The starting design is an antibody Fv that lies across the helices of its target, an Hpt domain-containing protein from Oceanospirillaceae.

Target: MGSMADHFDLESFEMLKDVMEDEFDELLTVYVKDSDQRLPTLHQALHESDATQLRELAHSFKGSSSNISAAPLAELCRQVEQAARDEQLHDLDVVLSQIDVEYAQVRALIQTLL

Starting design: VH: EVQLVESGGGLIQPGGSLRLSCVVSGFYILMYPMSWIRQAPGKGLEWVSVIEFVGNTHYADSVKGRFTISRDSSQNTLYLQMNSLRAEDTAVYYCAREGVPEIAWGQGTLVTVSS VL: DIQMTQSPSPLSASVGDRVTITCQASQDIDDYLNWYQQKPGKAPKLLIHDATKLAAGVPSRFSGSGSGTDFTFTISSLQPEDIATYYCQQDYDTLPTFGGGTKVEIK

Modelled complex:
């Protein structure tokens, strides 16, 4: 399990915690629930070569990951979103695998805080 | 399946107050920006208010200070508290999920402000 | 806030005419622009996303072009069922602002 600094913008994360107060734990809980459901659909969209769906799913995952300050994960999602917008889907299986690994780290770190 | 269901509209006199509710299903409201968008009879779409992911709120100038957007994540419900209502607030009010390429819309609830 | 300026409003045309609607954003929004069709009593329906891409099931007579600040929506041959109000909408930031709308009517 990596450190928080490897997977989060710590300054932004601490600011988020302060702003959200009592809702912070719920925010992290629903982020994990939402992301657990979304990740398989991202892989399915790539398998089906559905660039429109891939772009939409990646955009949404980028947004939610950025919102919890998971900057490396958000950047990987941005790469998938951009490639899907350009309809350049070759080699995205590598990026989706990187998303799987990064999300697993983000997920594990979040669980230690709950 | 994503659903947004607005309620709380009705007829009210100028200066009155109403509270709109929007119950959502198929997604968690805490994970998306949520908006109220209105449309006066025969007029265009006007955004009214948005609550961002982290709870920051923004308002159209025409409603600022009179309307308050809020959410209850445990009930998966968005609210719009409308105070000091004016005739120009007469519109169909839509609840909307943002933060994805296609806005998801409710069917709307009619607010009529008339003497 | 990103302001969206849409023209013309309204627009009258004959069946079979080429109809063009323009939309200008107050800042560069790349291609994060959508076009919606709204018929009376209905919620808006997405026609074009990412400035140029047709949504599923949308007839090919609809098209979009542009990027940055200037965008164009075209109906290549107006049909009676295309009588509606058309809106541009940016999804570049969190605040989903709309153009003022263009009501398309048959002469």
């Amino acid at each position: 399990m990596g450190s928080m600094a490897d997977h989060f913008d710590l300054e932004s994360f601490e600011m988020l915690k302060d702003v959200m107060e009592d809702e912070f734990d719920e925010l992290l809980t629903v982020y994990v629930k939402d992301s657990d459901q979304r990740l398989p659909t991202l892989h399915q969209a790539l398998h089906e070569s559905d660039a429109t769906q891939l772009r939409e799913l990646a955009h949404s995952f980028k947004g939610s990951s950025s919102n919890i300050s998971a900057a490396p994960l958000a950047e990987l999602c941005r790469q998938v979103e951009q490639a899907a917008r350009d309809e350049q889907l070759h080699d995205l299986d590598v990026v989706l695998s990187q998303i799987d690994v990064e999300y697993a780290q983000v997920r594990a770190l979040i669980q230690t805080l709950l | 399946e994503v659903q947004l269901v607005e309620s709380g509209g009705g007829l009210i006199q100028p200066g009155g107050s109403l509270r709109l509710s929007c119950v959502v299903s198929g997604f968690y409201i805490l994970m998306y920006p949520m908006s109220w968008i209105r449309q006066a009879p025969g007029k265009g779409l006007e955004w009214v208010s948005v609550i961002e992911f982290v709870g920051n709120t923004h308002y159209a100038d025409s409603v600022k200070g009179r309307f308050t957007i809020s959410r209850d994540s445990s009930q998966n419900t968005l609210y719009l508290q409308m105070n000091s209502l004016r005739a120009e607030d007469t519109a169909v009010y839509y609840c909307a999920r943002e933060g994805v390429p296609e806005i998801a819309w409710g069917q709307g609830t009619l607010v009529t402000v008339s003497s | 806030d990103i302001q969206m300026t849409q023209s013309p409003s309204p627009l009258s045309a004959s069946v079979g005419d080429r109809v063009t609607i323009t939309c200008q954003a107050s800042q560069d929004i790349d291609d994060y622009l959508n076009w919606y069709q709204q018929k009376p009593g209905k919620a808006p329906k997405l026609l074009i996303h990412d400035a140029t891409k047709l949504a599923a099931g949308v007839p090919s007579r609809f098209s979009g072009s542009g990027s940055g600040t200037d965008f164009t929506f075209t109906i290549s041959s107006l049909q009676p069922e295309d009588i509606a109000t058309y809106y541009c909408q940016q999804d570049y930031d969190t605040l989903p602002t709309f153009g003022g709308g263009t009501k398309v009517e048959i002469k």

Numbering is sequential along each chain; binder residues carry VH or VL, and all others belong to the target. VH Tyr28, Leu30, Met31 and Phe53 cover a largely hydrophobic patch around target Leu27, Val30 and Tyr31. VH Pro101 rests against Arg55, Glu56 and His59, while the VL loops gather around Arg85. All structures and outcomes here are computational estimates, and none has been measured.

The first variant combines VH Y32L, VH V54Y and VL Y32W, and ranks lower than the start. VL Tyr32 originally packs on Arg85, whereas the two VH residues only graze the target. The variant has no reliable pose, so the cause is unclear.

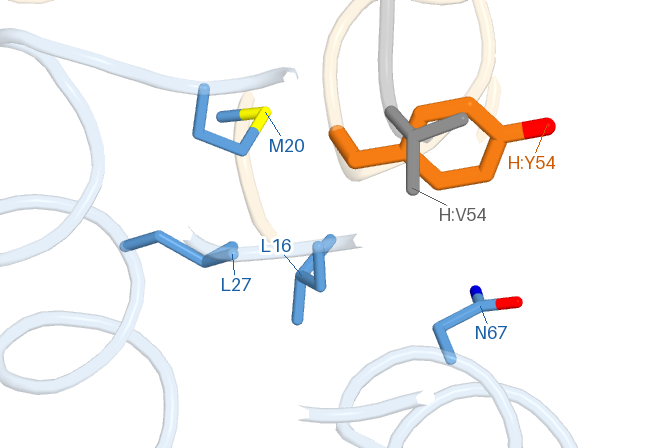
VH V54Y, overlaid on the earlier pose near Leu16, Met20, Leu27 and Asn67, with the old side chain gray, the new one orange and target residues blue. Here and below, any dashes link polar atoms that lie close in one sampled model; some don't hold up in repeat predictions, and the text doesn't count them.

With VH L30D and VL K53S, computed binding goes down. No pose is dependable, but a carboxylate probably suits Glu26 and Leu27 less well than leucine does. Serine may also be too short to keep the lysine's hydrogen bond to the Arg85 backbone.

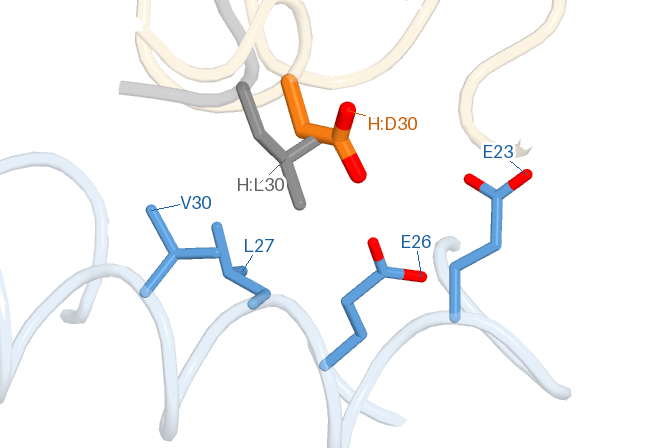
VH L30D beside target Glu23, Glu26, Leu27 and Val30.

Together, VH Y32L, VH F53L and VL D50N are predicted to be deleterious. Placement is again uncertain. The mutations remove the VH ring lying on Leu27 and Asn67, and the VL charge that pairs with Arg55 and Arg85.

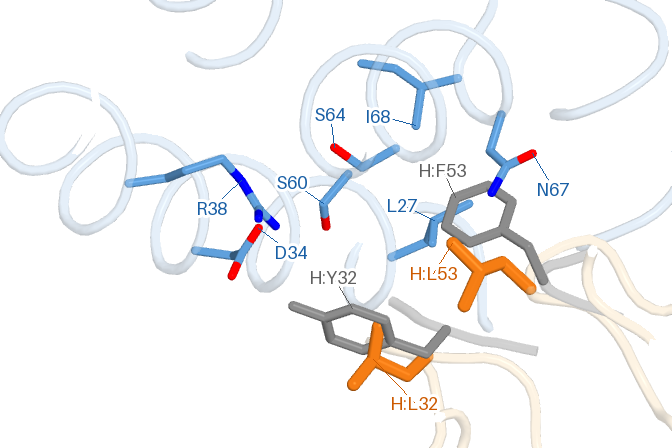
VH F53L and Y32L among target Leu27, Asp34, Arg38, Ser60 and Asn67.

Pairing VH F53G with VH P101D ranks higher, and this variant becomes the current lead. Where proline only packs, aspartate forms a salt bridge with Arg55, which may outweigh its closeness to the like-charged Glu56. Glycine gives up the ring's packing, but neighboring VH Val54 now settles on Asn67. Either mutation could be responsible.

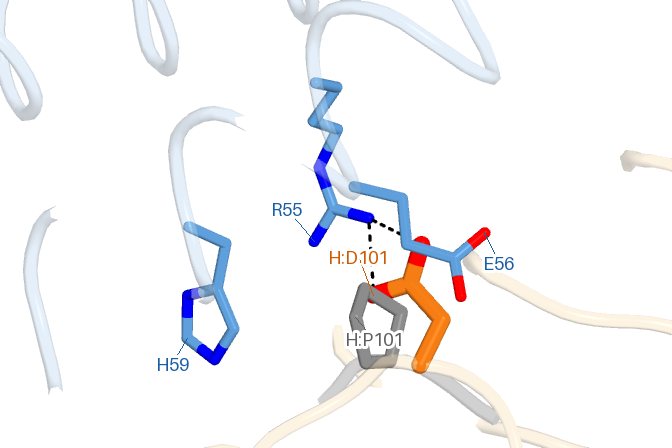
VH P101D with target Arg55, Glu56 and His59.

Adding VH G99L and VL D31E sends computed binding sharply down, leaving no trustworthy pose. The glycine skims His59 and Ser60, where leucine may not fit. Glutamate keeps the charge that pairs with Arg85 but changes its reach.

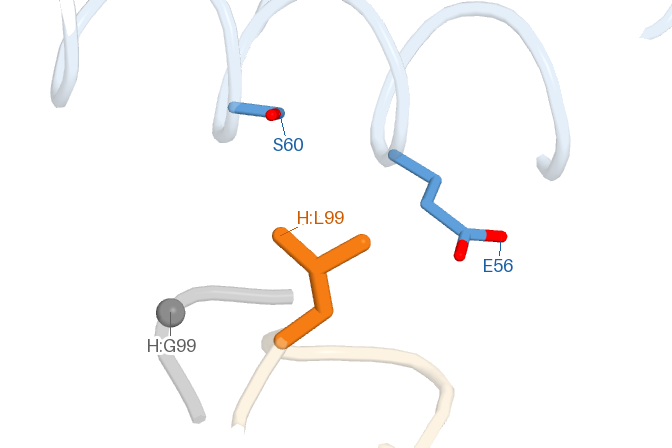
VH G99L, overlaid on the earlier pose near target Glu56 and Ser60.

The combination of VH V100I, VL Y32S and VL D50P ranks below the current lead. Isoleucine brushes more of the target without packing firmly. Serine loses the tyrosine's hydrogen bond and packing with Arg85, and proline trades the Arg55 salt bridge for contact with Thr52. These VL losses plausibly explain the drop.

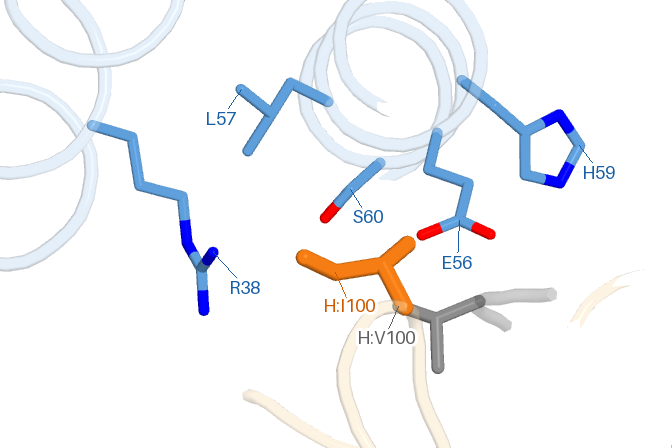
VH V100I near target Arg38, Glu56, Leu57, His59 and Ser60.

VH M31N with VH G53M is predicted to be severely damaging, and no convincing pose emerges. In the current lead, the flexible VH Met31 spreads over Leu27, Val30, Tyr31 and Asp34, a surface that short, polar asparagine is unlikely to cover. Restoring bulk at VH 53 may add crowding.

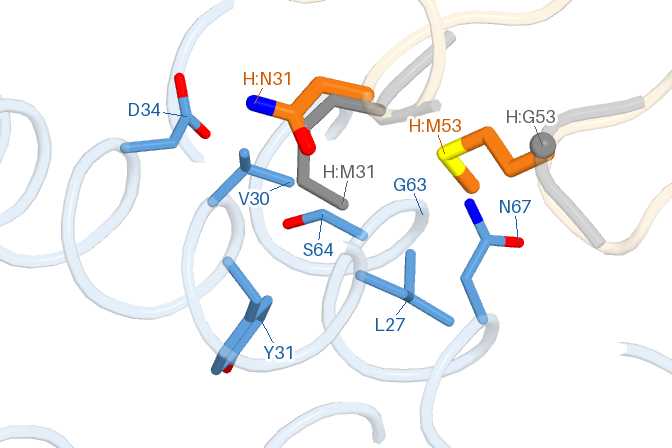
VH M31N and G53M, overlaid on the earlier pose near target Leu27, Val30, Tyr31 and Asn67.

For VL D30N plus VL Y32V, computed binding falls. Both positions let go of Arg85, losing the aspartate's salt bridge and the tyrosine's hydrogen bond and packing. Elsewhere, VH Tyr28 gains contact with Asp34, while VH Ser73 loses a hydrogen bond to Glu23.

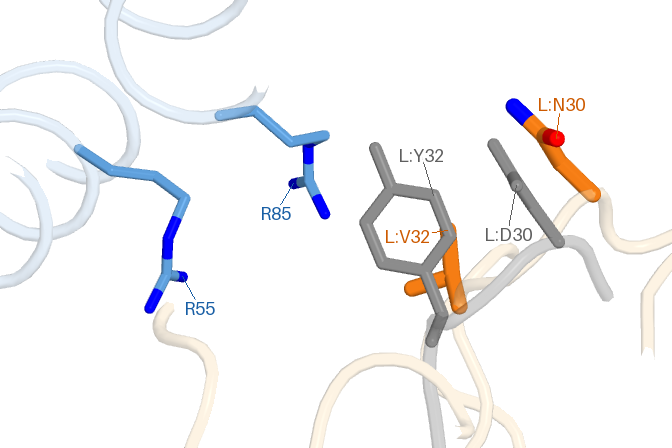
VL Y32V and D30N with target Arg55 and Arg85.

A variant carrying VH V100T and VL D30W ranks far lower. Tryptophan replaces a charged partner of Arg85 with a bulky neutral ring, and threonine adds polarity where valine grazes Glu56, His59 and Ser60. Without a credible pose, their effects remain conjecture.

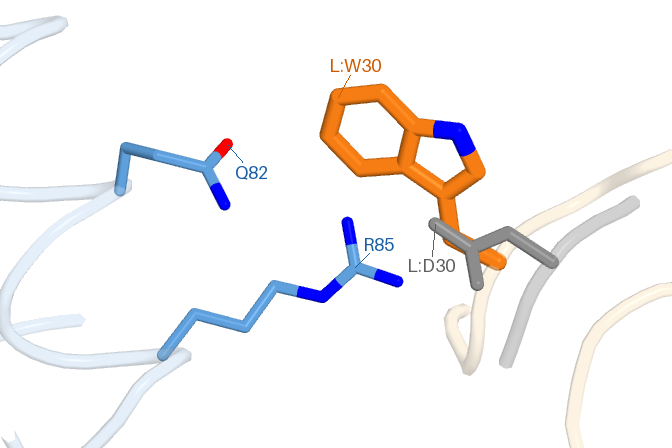
VL D30W, overlaid on the earlier pose near target Gln82 and Arg85.

VH G55L and VH V100A are jointly predicted to be advantageous, and are carried forward. Leucine reaches Val19 from a previously idle position, and VH Val54 shifts from Asn67 to Met20. Alanine packs on Arg55, Glu56 and His59, and the backbones of VH Ala100 and Asp101 both hydrogen-bond to Glu56, suggesting that a smaller side chain lets the loop approach. VH Leu30 gains a backbone hydrogen bond to Asn67 but leaves Glu26, and VH Arg71 loses a salt bridge with Glu23.

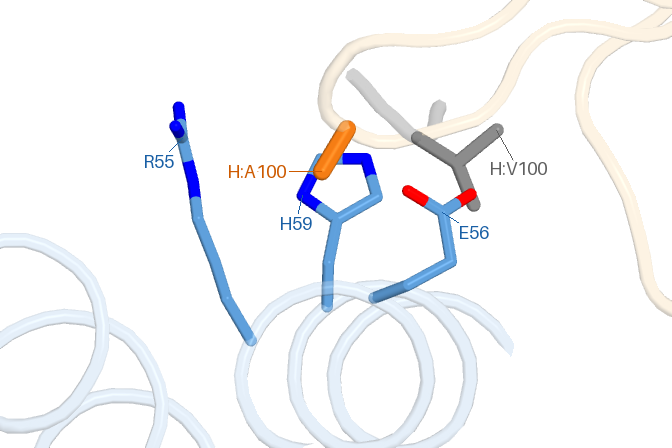
VH V100A with target Arg55, Glu56 and His59, the old binder overlaid on the new pose.

Introducing VH Y32S and VH G53T lowers computed binding. Serine loses the tyrosine's light touch on Arg38 and Ser60. Threonine packs on and hydrogen-bonds to Asn67, but the VH Leu30 bond to that residue disappears, as does packing by VH Val54 and Leu55 on Met20 and Val19. One local gain apparently unsettles its neighbors.

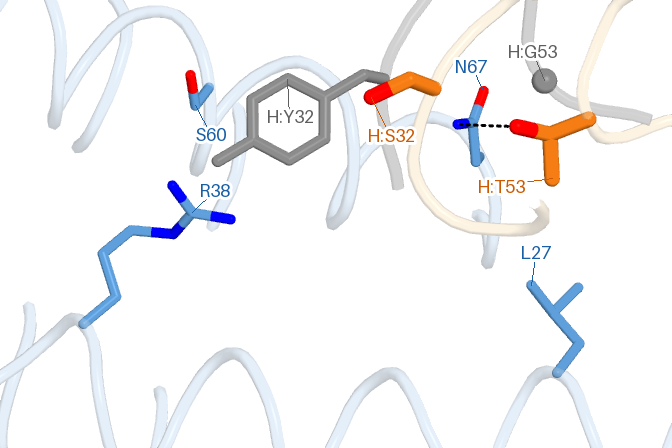
VH G53T and Y32S near target Leu27, Arg38, Ser60 and Asn67.

The trio of VH I29V, VL K53E and VL T94D is predicted to be beneficial and becomes the current lead. None of the new residues contacts the target steadily, and VL 53, Asp31 and Tyr32 all lose interactions with Arg85. However, VH Tyr32 now hydrogen-bonds to Arg38 and packs on Ser60. The effect seems indirect, and the contacts do not reveal which mutation drives it.

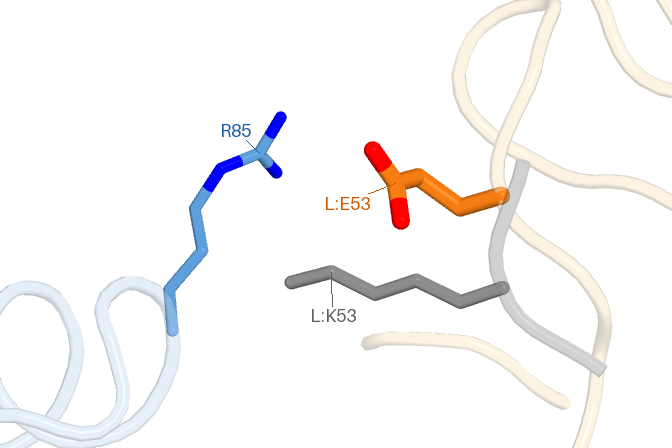
VL K53E beside target Arg85.

VH I103L with VL P96V ranks lower. Neither position touches the target steadily, before or after, so any effect probably passes through loop shape. VL Asp31 regains its Arg85 salt bridge and VH Asp101 packs on Glu56, but VH Met31 leaves Ser64, VH Tyr32 leaves Ser60, and VH Ala100 loses its hydrogen bond to Glu56.

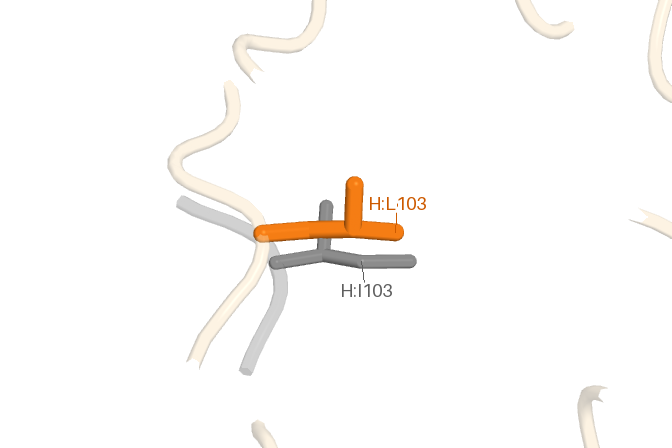
VH I103L, with no target residue close enough to draw.

Computed binding goes down with VH Y28E, VH G53S and VL D91Y. Glutamate keeps Val30 and forms a salt bridge with Lys33, but gives up the ring's packing on Lys33 and Asp34, which may matter more. Serine only skims Asn67, as glycine does, and the new VL tyrosine scarcely reaches Arg55 and Arg85.

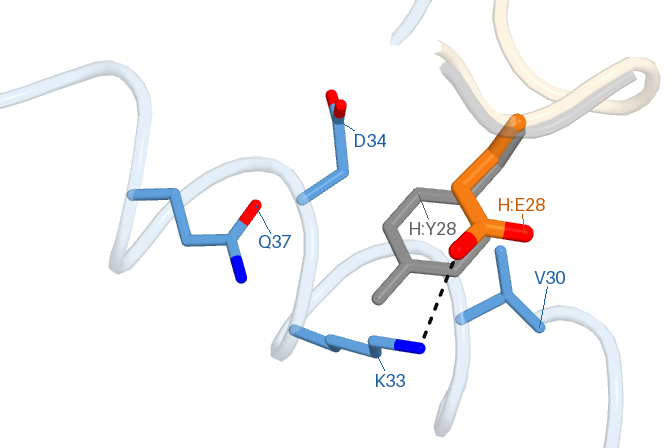
VH Y28E with target Val30, Lys33, Asp34 and Gln37.

VH Y28D, L55M and D101Q together are predicted to be deleterious. Aspartate retains only Val30, and methionine moves from Val19 to Met15 and Leu16. Glutamine keeps the backbone hydrogen bond to Glu56 but cannot form the Arg55 salt bridge. VL contacts with Arg85 return, apparently without compensating, while VH Met31 loses Ser64 and VH Tyr32 loses its bond to Arg38.

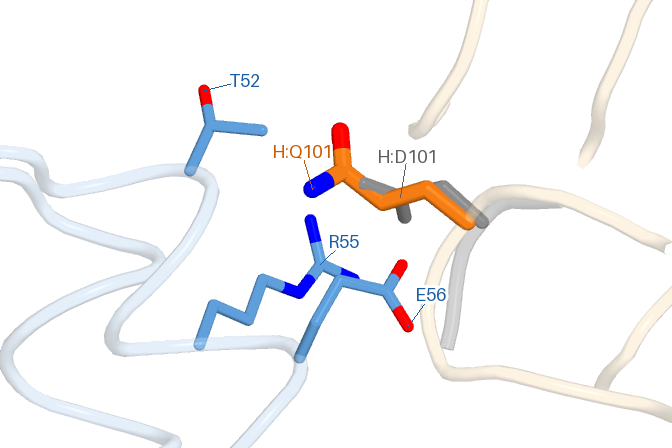
VH D101Q with target Thr52, Arg55 and Glu56.

The best design overall carries VH I29V, F53G, G55L, V100A and P101D, with VL K53E and T94D. It ranks far above the start, and its predicted interface is moderately confident.

Final design: VH: EVQLVESGGGLIQPGGSLRLSCVVSGFYVLMYPMSWIRQAPGKGLEWVSVIEGVLNTHYADSVKGRFTISRDSSQNTLYLQMNSLRAEDTAVYYCAREGADEIAWGQGTLVTVSS VL: DIQMTQSPSPLSASVGDRVTITCQASQDIDDYLNWYQQKPGKAPKLLIHDATELAAGVPSRFSGSGSGTDFTFTISSLQPEDIATYYCQQDYDDLPTFGGGTKVEIK

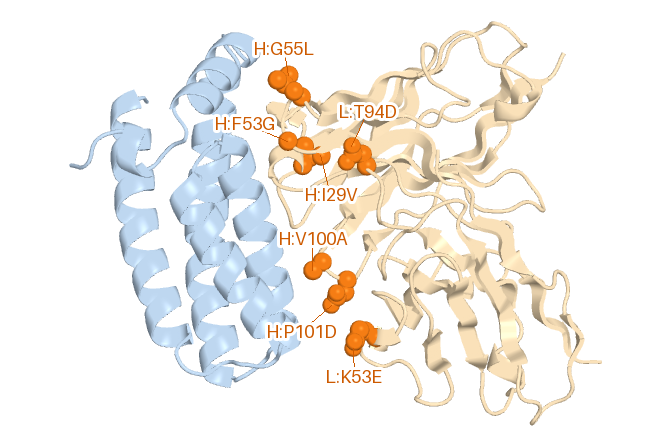
The final complex, with the target pale blue, the binder pale orange and side chains that differ from the start as orange spheres.

Because mutations always come in groups, individual preferences are inferences. The predictions favor an interface carried by VH, with aromatic Tyr28 and hydrophobic Leu30 and Met31 covering the target's Leu27, Val30 and Tyr31 patch. They also favor VH Tyr32 reaching Arg38, and aliphatic residues at VH 54 and 55 against Leu16, Val19 and Met20. Near Glu56 and His59, they favor small residues at VH 99 and 100, followed by an aspartate that pairs with Arg55.

The changes to avoid, on these predictions, are short polar or acidic replacements at VH 28, 30 and 31, loss of the VH 32 ring, and replacing glycine at VH 53. VL contacts with Arg85 appear useful early, but the predictions do not favor regaining them at the expense of the VH contacts.